Target, the viral A-type inclusion protein from Leeuwenhoekiella (possibly one domain of it): MNIFNKCLVVFACITLSASMSSCDANAALRDQYNTLFTEVIAIHDEIMPEMGKLTELQEQLQAQDSMTPAQQEILDKLKETDRSMMSWMHDFTDTYVKDRTPVAKMTAAELKENIEGLETELDEVKELRDFTNESIALAQKNLN

Starting binder, a nanobody: EVQLVESGGGLVQAGGSLRLSCVASGIDISDHVMAWYRQPPGNERDWVATIFGIFKAYADSVKGRFTVSRDNAKNTLYLQMNSLEPEDTATYYCWDQNNDIWGQGTLVTVSS

Here is the predicted structure of the unmutated complex.
């Protein structure tokens, strides 16, 4: 492989990148935004069927004549899970759903800020999923 | 030639119901973030509801009364509006957030 061919390939790639940037500088950022938004919602949609189990387990614990201290702590954890999901939904809706600037009209600075925020939301919704699954598993174990 | 076309608006008495439709053509909206907005006479356009997959979110003013849904086979977005109030009077718009495409709107008038 000679230096002339290496220079030509590097030059062609730089030219193509510059041309794409000139035509639509934000296309890659919008794709990244849409991918992250989709990933966050996919985790949310994974949790939603489990919320029915949370309600049933709370009802089963509360229907008992008495609860052990351990069962009371588990009930508190199930209630915390419900509150955390509601709080997350409220905050996510206010930040990323309600009255949105169209993604096509966001500046690069707005896109980068929202991408960083969505990366944080992805971590938070994964933690919510893990907490939900842990709470359900613990409750099921303590109800047989 | 991408279009969103709303329909189903009209005059209704307070307490009544209407179902709005938004038919998409030229694009497949099944994996898009879709929304309803409304513009009351002389006012700015307000967010009403958003749907993406099974995810649904609503403005506080319409929670429990309005339901957003879609039929992917018909490439159509719906807004079921129940327990309508005079304050719900507006032109209702369908929005494709992925493409920043709006419908032309359908007028809903709720009389006292």
């Amino acid at each position: 492989m000679n230096i002339f061919n290496k220079c030509l390939v590097v030059f062609a790639c730089i030219t193509l990148s510059a041309s794409m940037s000139s035509c639509d500088a934000n296309a890659a950022l919008r794709d990244q935004y849409n991918t992250l938004f989709t990933e966050v919602i996919a985790i949310h949609d994974e949790i939603m069927p489990e919320m029915g189990k949370l309600t049933e387990l709370q009802e089963q614990l509360q229907a008992q004549d008495s609860m052990t201290p351990a069962q009371q702590e588990i009930l508190d954890k199930l209630k915390e899970t419900d509150r955390s999901m509601m709080s997350w939904m409220h905050d996510f809706t206010d930040t990323y759903v309600k009255d949105r600037t169209p993604v096509a009209k966001m500046t690069a600075a707005e896109l980068k800020e929202n991408i960083e925020g969505l990366e944080t939301e992805l971590d938070e919704v994964k933690e919510l999923r893990d907490f939900t699954n842990e709470s359900i598993a613990l409750a099921q174990k303590n109800l047989n | 030639e991408v279009q969103l076309v709303e329909s189903g608006g009209g005059l209704v008495q307070a307490g009544g119901s209407l179902r709005l439709s938004c038919v998409a053509s030229g694009i497949d909206i099944s994996d898009h973030v879709m929304a309803w907005y409304r513009q009351p006479p002389g006012n700015e356009r307000d967010w009403v509801a958003t749907i993406f997959g099974i995810f649904k979110a609503y403005a506080d003013s319409v929670k429990g009364r309005f339901t957003v849904s879609r039929d992917n086979a018909k490439n159509t977005l719906y807004l079921q509006m129940n327990s309508l109030e005079p304050e719900d009077t507006a032109t209702y718009y369908c929005w494709d957030q992925n493409n920043d495409i709006w419908g032309q709107g359908t007028l809903v008038t709720v009389s006292s």

The site spans target helices bearing Phe37, Ile41, Asp45, Met89 and Val97, plus a loop around Pro102. Numbering is sequential along each chain, without an antibody scheme. All structures and outcomes here are computed, not measured, and real binding may differ. Each variant changes the reference, the best design so far, and is compared with it.

## Positions 33 and 55

Q: How does V33I+F55L rate in the prediction: helpful, harmful or neutral?

A: Very harmful. In the reference, binder Val33 in CDR1 meets target Phe37, while Phe55 in CDR2 nestles among target Ile41, His44, Met89, Phe92 and Val97. The variant has no reliable placement. Leucine may fill that largely hydrophobic pocket poorly, but the two changes cannot be separated.

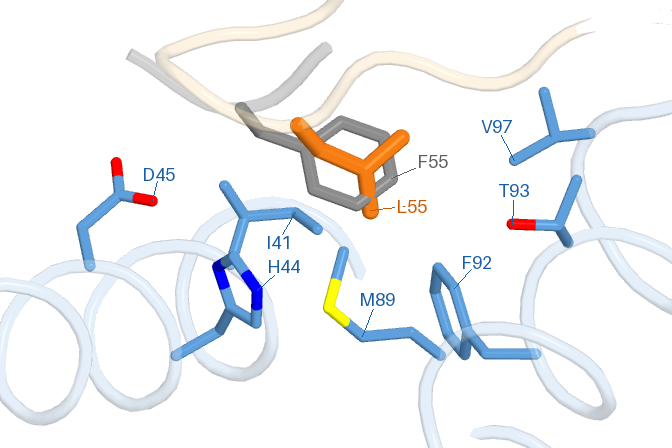
F55L near target Ile41, Met89 and Phe92, with the old side chain gray, the new one orange and target residues blue. Here and below, any dashes link polar atoms that lie close in one sampled model; the text counts only contacts that most of the models share.

## Glutamate at 55

Q: Would F55E make a stronger or weaker predicted binder?

A: Far weaker, it seems. The ring's contacts give way to an uncertain binding position. Burying a carboxylate among greasy side chains is costly, which probably compounds the loss of the ring.

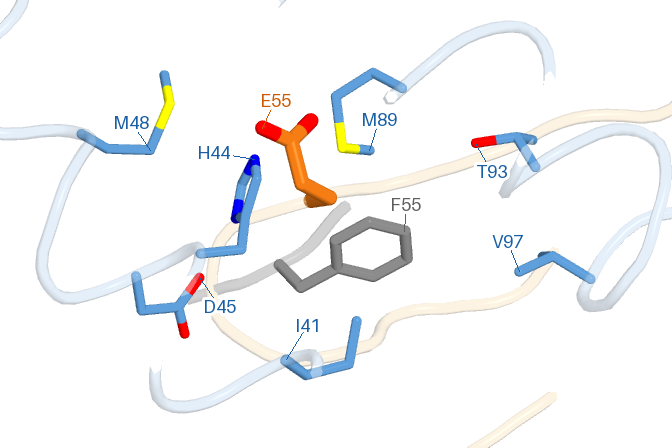
F55E with target Ile41, His44 and Met89.

## Positions 53 and 55

Q: Is G53E+F55G expected to enhance affinity, reduce it or leave it alone?

A: Reduce it sharply. Binder Gly53 only grazes target Asp45 in the reference, and the variant finds no dependable fit. Glycine at 55 would empty the pocket and Glu53 might repel Asp45; either could contribute.

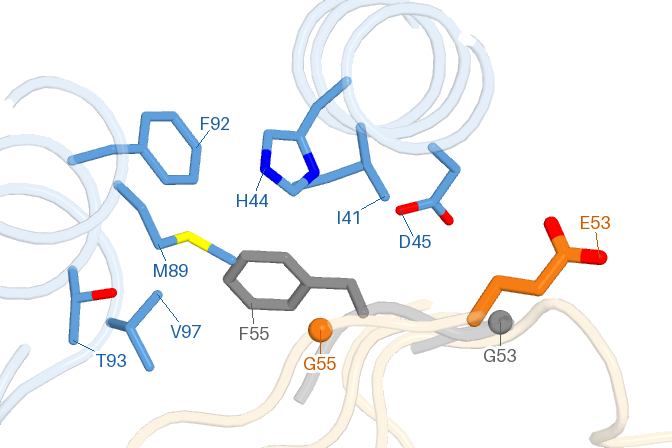
F55G and G53E with target Ile41, Asp45 and Phe92.

## Positions 53 and 100

Q: Does G53P+D100Y help or hurt the modelled binding?

A: It hurts badly. Binder Asp100 in CDR3 rests against target Pro102 and forms a salt bridge with Lys105, a charge pairing tyrosine cannot make. Proline may also strain CDR2. With no trustworthy pose, both explanations remain inferences.

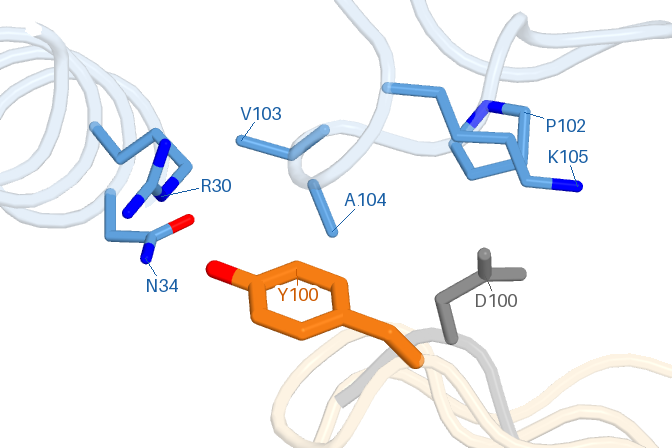
D100Y, laid onto the earlier design's pose, near target Pro102 and Lys105.

## Positions 50 and 52

Q: Is T50R+F52L a stronger or weaker candidate in the prediction?

A: Much weaker. In the reference CDR2, Thr50 touches target Val97, and Phe52 lies across target Phe37, Thr38 and Ile41. The variant cannot be placed with confidence. Arginine may crowd Val97, and leucine offers less surface than a ring.

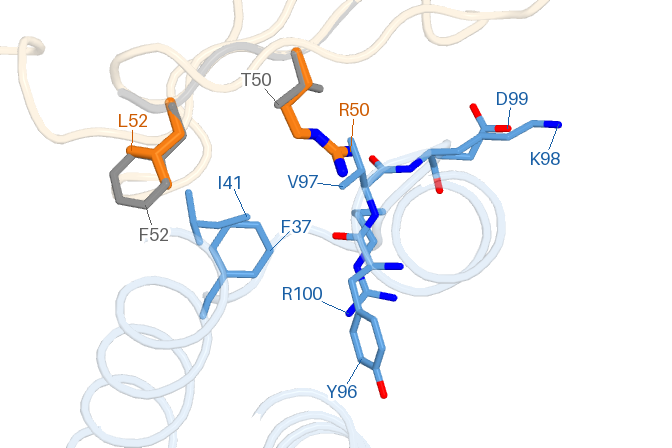
F52L and T50R, laid onto the earlier design's pose, with target Phe37, Ile41 and Val97.

## Valine at 54

Q: How should we classify the effect of I54V on predicted affinity?

A: About neutral, so the reference stays. Binder Ile54 in CDR2 leans against target Asp45, and valine does too. The extra carbon of isoleucine apparently adds little here.

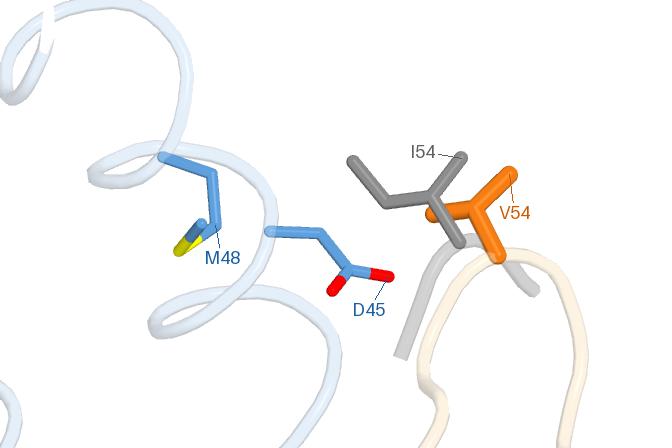
I54V beside target Asp45 and Met48.

## Positions 33 and 52

Q: Does V33A+F52W help, hurt or make no difference in the prediction?

A: It hurts. Binder Val33 and Phe52 both meet target Phe37, and with one shrunk and the other enlarged, the pose becomes uncertain. The larger ring seemingly cannot stand in for the lost valine bulk, or itself fits poorly.

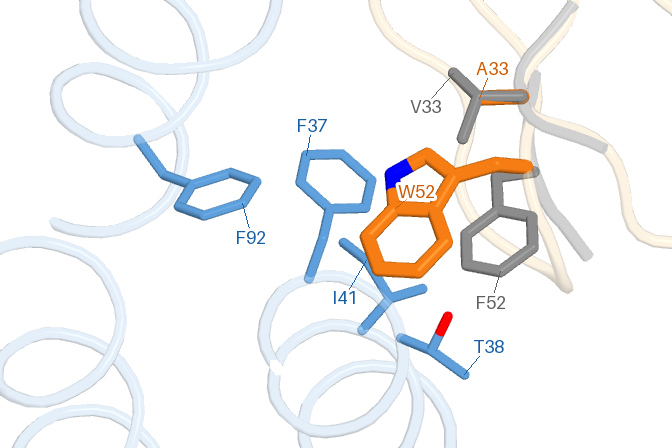
F52W and V33A, laid onto the earlier design's pose, near target Phe37, Thr38 and Ile41.

## Positions 28 and 29

Q: Should we expect stronger or weaker binding from D28L+I29V?

A: Stronger, it seems, and this becomes the reference. Neither CDR1 position touches the target consistently, before or after. Elsewhere, binder Asn98 gains contact with target Asn34 and binder Asp100 with target Ala104, while binder Phe52 loses target Phe37. The benefit may be indirect, through loop shape.

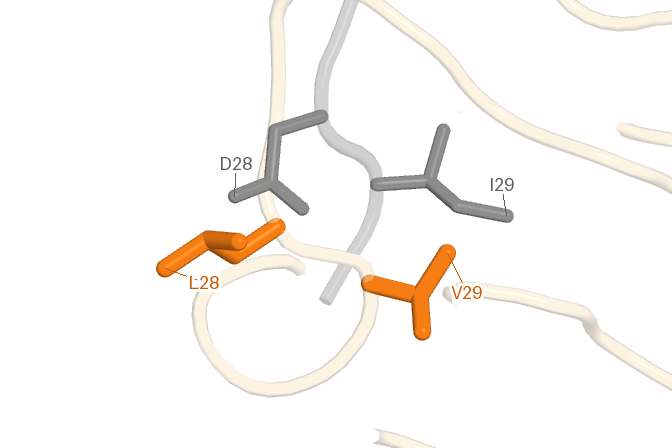
D28L and I29V, with no target residue close enough to be drawn.

## Positions 54 and 95

Q: Is I54V+W95V enhancing, neutral or detrimental for computed affinity?

A: Detrimental. Binder Val54 keeps a backbone hydrogen bond to target Asp45 but loses Met48, which Ile54 reaches in this reference. In CDR3, Trp95 lies against target Pro102, a favorable pairing of rings that valine gives up. Binder Gln97 gains target Arg100, while binder Asn98 loses target Asn34. Since I54V alone was neutral earlier, W95V is the likelier cause.

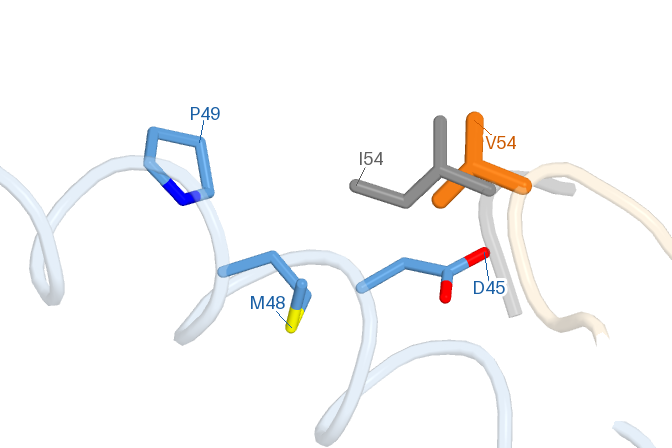
I54V with target Asp45, Met48 and Pro49.

## Positions 52 and 98

Q: How does F52L+N98E rate for predicted binding?

A: It hurts. Binder Leu52 keeps target Ile41 but trades Thr38 for Phe37. In CDR3, Asn98 has side-by-side contact and a backbone hydrogen bond with target Asn34, which Glu98 merely brushes. Framework Trp47 also loses its backbone hydrogen bond to target Asp99. Neither change can be singled out.

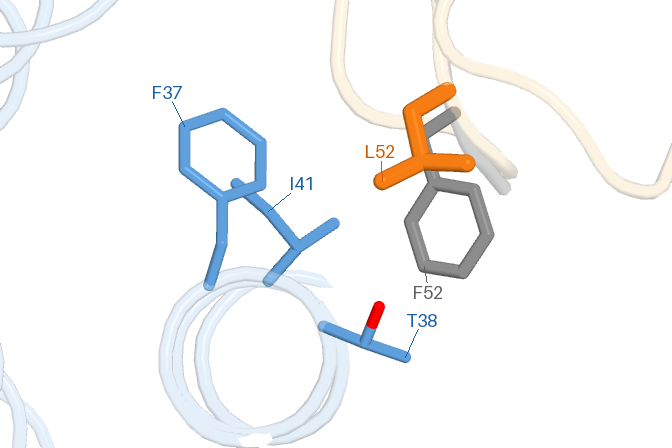
F52L against target Phe37, Thr38 and Ile41.

## Tryptophan at 50

Q: Would T50W be a stronger or weaker candidate for binding?

A: Far weaker, by prediction. Tryptophan touches target Val97 as threonine does, but binder Phe55 loses Val97, and binder Trp47 loses its contact and hydrogen bond with target Asp99. The bulky ring probably wedges its neighbors off the target.

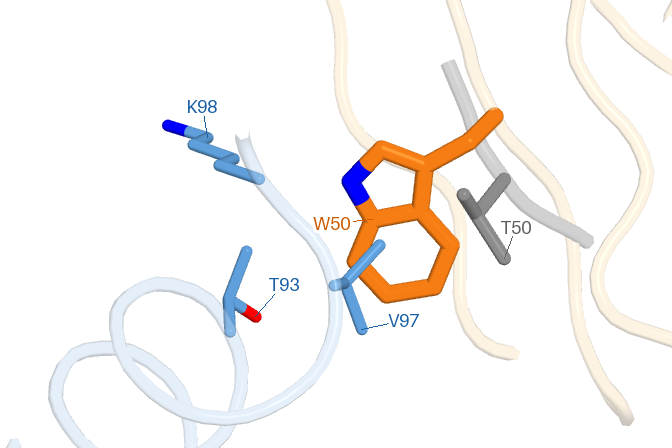
T50W near target Thr93, Val97 and Lys98.

## Leucine at 54

Q: What is the expected effect of I54L on affinity?

A: Enhancing, and the change is carried forward. Binder Leu54 keeps the contact and backbone hydrogen bond with target Asp45, though not Met48 in this model. Binder Ala57 gains target Thr93, while binder Asn98 slips from target Asn34. Leucine branches farther from the backbone than isoleucine or valine, which may let CDR2 settle better.

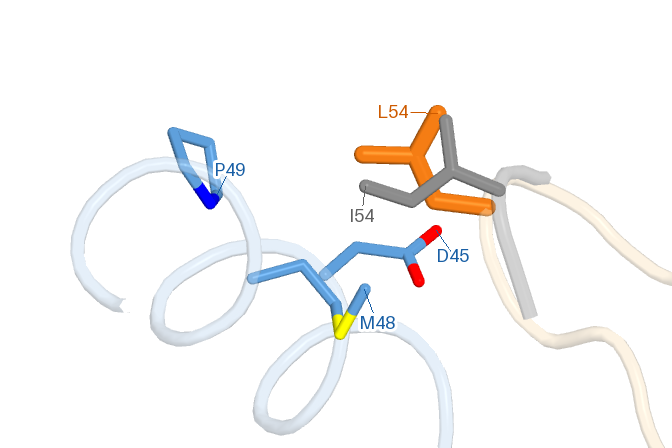
I54L beside target Asp45, Met48 and Pro49.

## Isoleucine at 55

Q: Is F55I predicted to help, hurt or be neutral?

A: It hurts greatly. Isoleucine retains target Ile41, His44, Met89 and Phe92 but misses Val97. Binder Trp47 also loses target Thr93 and Val97, although binder Phe52 regains target Phe37. Hydrophobicity alone seems insufficient; the pocket appears to need the ring's reach and flat shape.

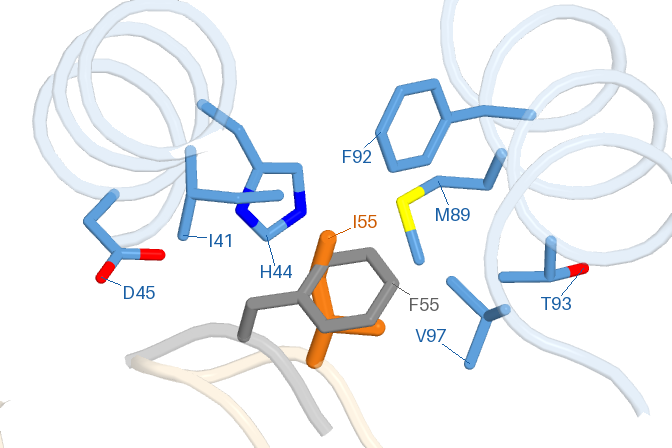
F55I among target Ile41, Met89, Phe92 and Val97.

## Positions 31 and 98

Q: Is D31E+N98Q a stronger or weaker predicted binder?

A: Stronger, it seems, and it becomes the reference. Each side chain grows by one carbon. Binder position 31 in CDR1 still has no lasting target contact, and Gln98 only skims target Asn34, as Asn98 does in the outgoing reference. Binder Phe52 recovers target Phe37, but the changed residues' own contacts do not explain the gain.

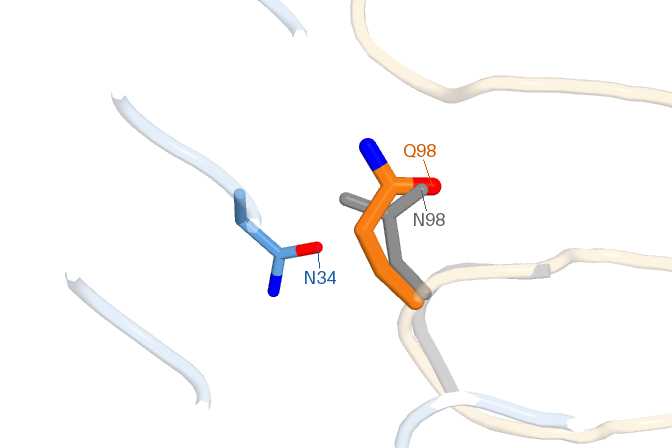
N98Q near target Asn34.

## Positions 54 and 55

Q: How should we classify L54V+F55V for modelled affinity?

A: Strongly detrimental. In the current reference, binder Leu54 meets target Asp45 and Met48, and Phe55 fills its pocket. With two valines, no reliable pose emerges. Valine at 54 was tolerated earlier, so suspicion falls mainly on losing the ring.

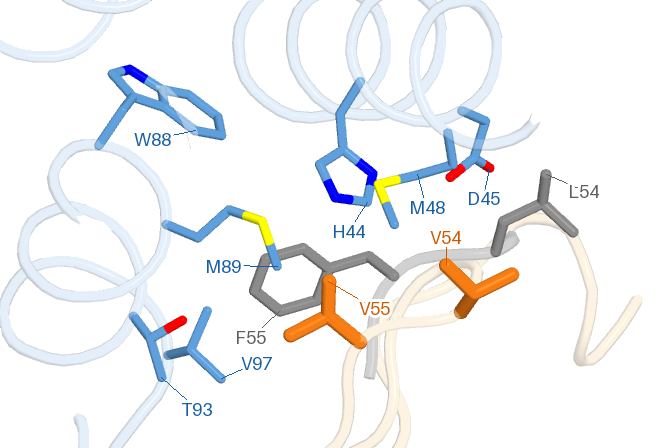
F55V and L54V with target His44, Asp45, Met48 and Met89.

## Positions 53 and 56

Q: Does G53K+K56I help or hurt in the prediction?

A: It is roughly neutral and is not kept. Binder Lys53 grazes target Ile41 as well as the Asp45 that glycine grazes. Position 56 only brushes target Met89, whether lysine or isoleucine. Both seem to sit at the interface's rim.

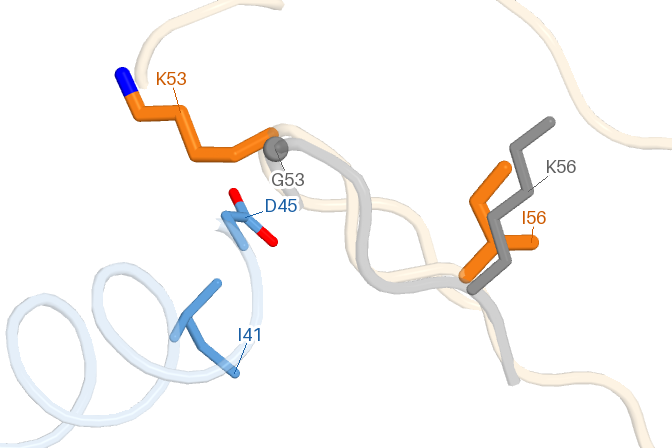
G53K and K56I with target Ile41 and Asp45.

## Positions 97 and 100

Q: Would Q97L+D100F be expected to bind more strongly or more weakly?

A: Far more weakly. In the reference, binder Gln97 lightly touches target Tyr33 and Val103, while Asp100 meets target Pro102 and pairs with Lys105. The variant has no dependable placement. Losing the salt bridge is a plausible cause, as with D100Y, though neither variant isolates it.

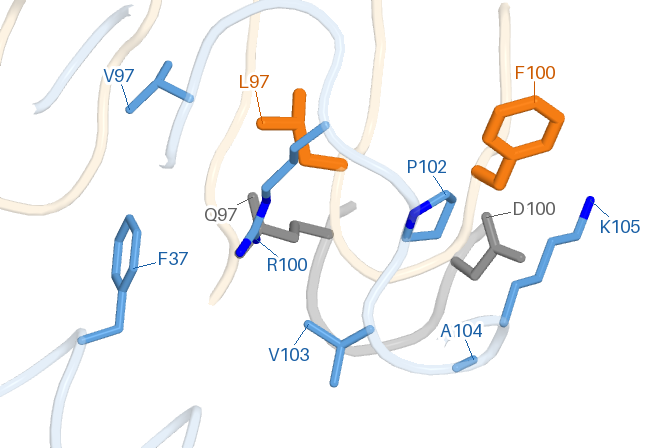
D100F and Q97L with target Pro102, Val103 and Lys105.

## Lysine at 53

Q: Is G53K alone enhancing, neutral or detrimental for predicted affinity?

A: About neutral, so the reference stands. Where binder Gly53 skims target Asp45, lysine lies along target Ile41. No salt bridge with Asp45 appears, so a nearby opposite charge does not guarantee a gain.

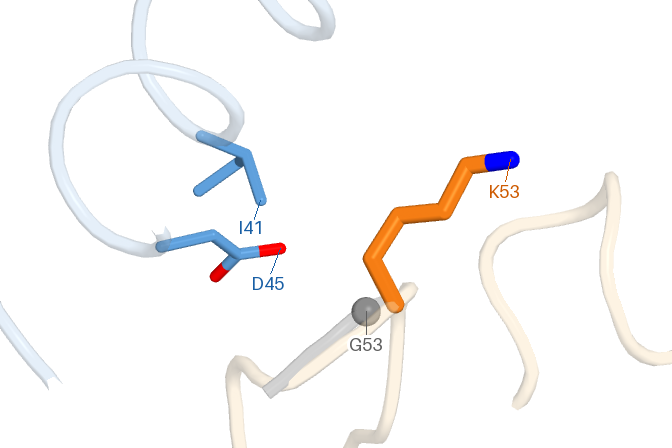
G53K beside target Ile41 and Asp45.

## The best design and its target

The best design carries D28L+I29V+D31E+I54L+N98Q and is predicted to bind far better than the start, with a confidently modelled interface.

Final sequence: EVQLVESGGGLVQAGGSLRLSCVASGILVSEHVMAWYRQPPGNERDWVATIFGLFKAYADSVKGRFTVSRDNAKNTLYLQMNSLEPEDTATYYCWDQQNDIWGQGTLVTVSS

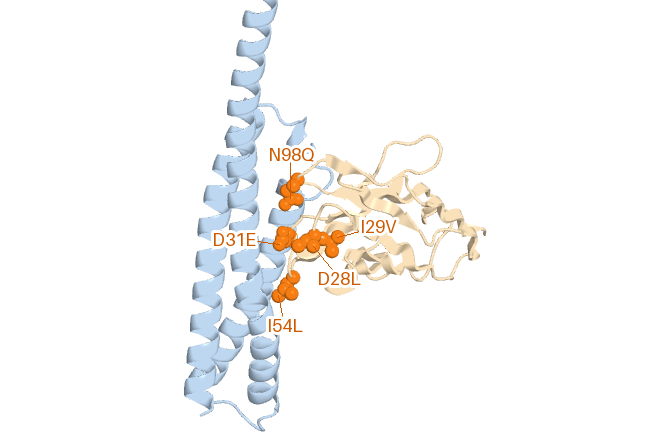
The whole final complex, with the target pale blue, the binder pale orange and side chains that differ from the start as orange spheres.

The predictions favor an aromatic anchor, binder Phe55, among target Ile41, His44, Met89, Phe92 and Val97. Around it they favor a compact Thr50 against target Val97, leucine at 54 by target Asp45 and Met48, and Val33 and Phe52 over target Phe37. Binder Trp47 spans target Thr93 and Val97 through Asp99, and Ala57 adds contact with Thr93. At the far end, Trp95 against target Pro102 and an acidic Asp100 facing target Lys105 look worth keeping, though they, like Val33 and Phe52, change only in paired variants.

The predictions argue against smaller or charged side chains at 55, bulk at 50 and, less certainly, aromatics at 100. They favor preserving this core and making modest changes at its edge and in CDR1.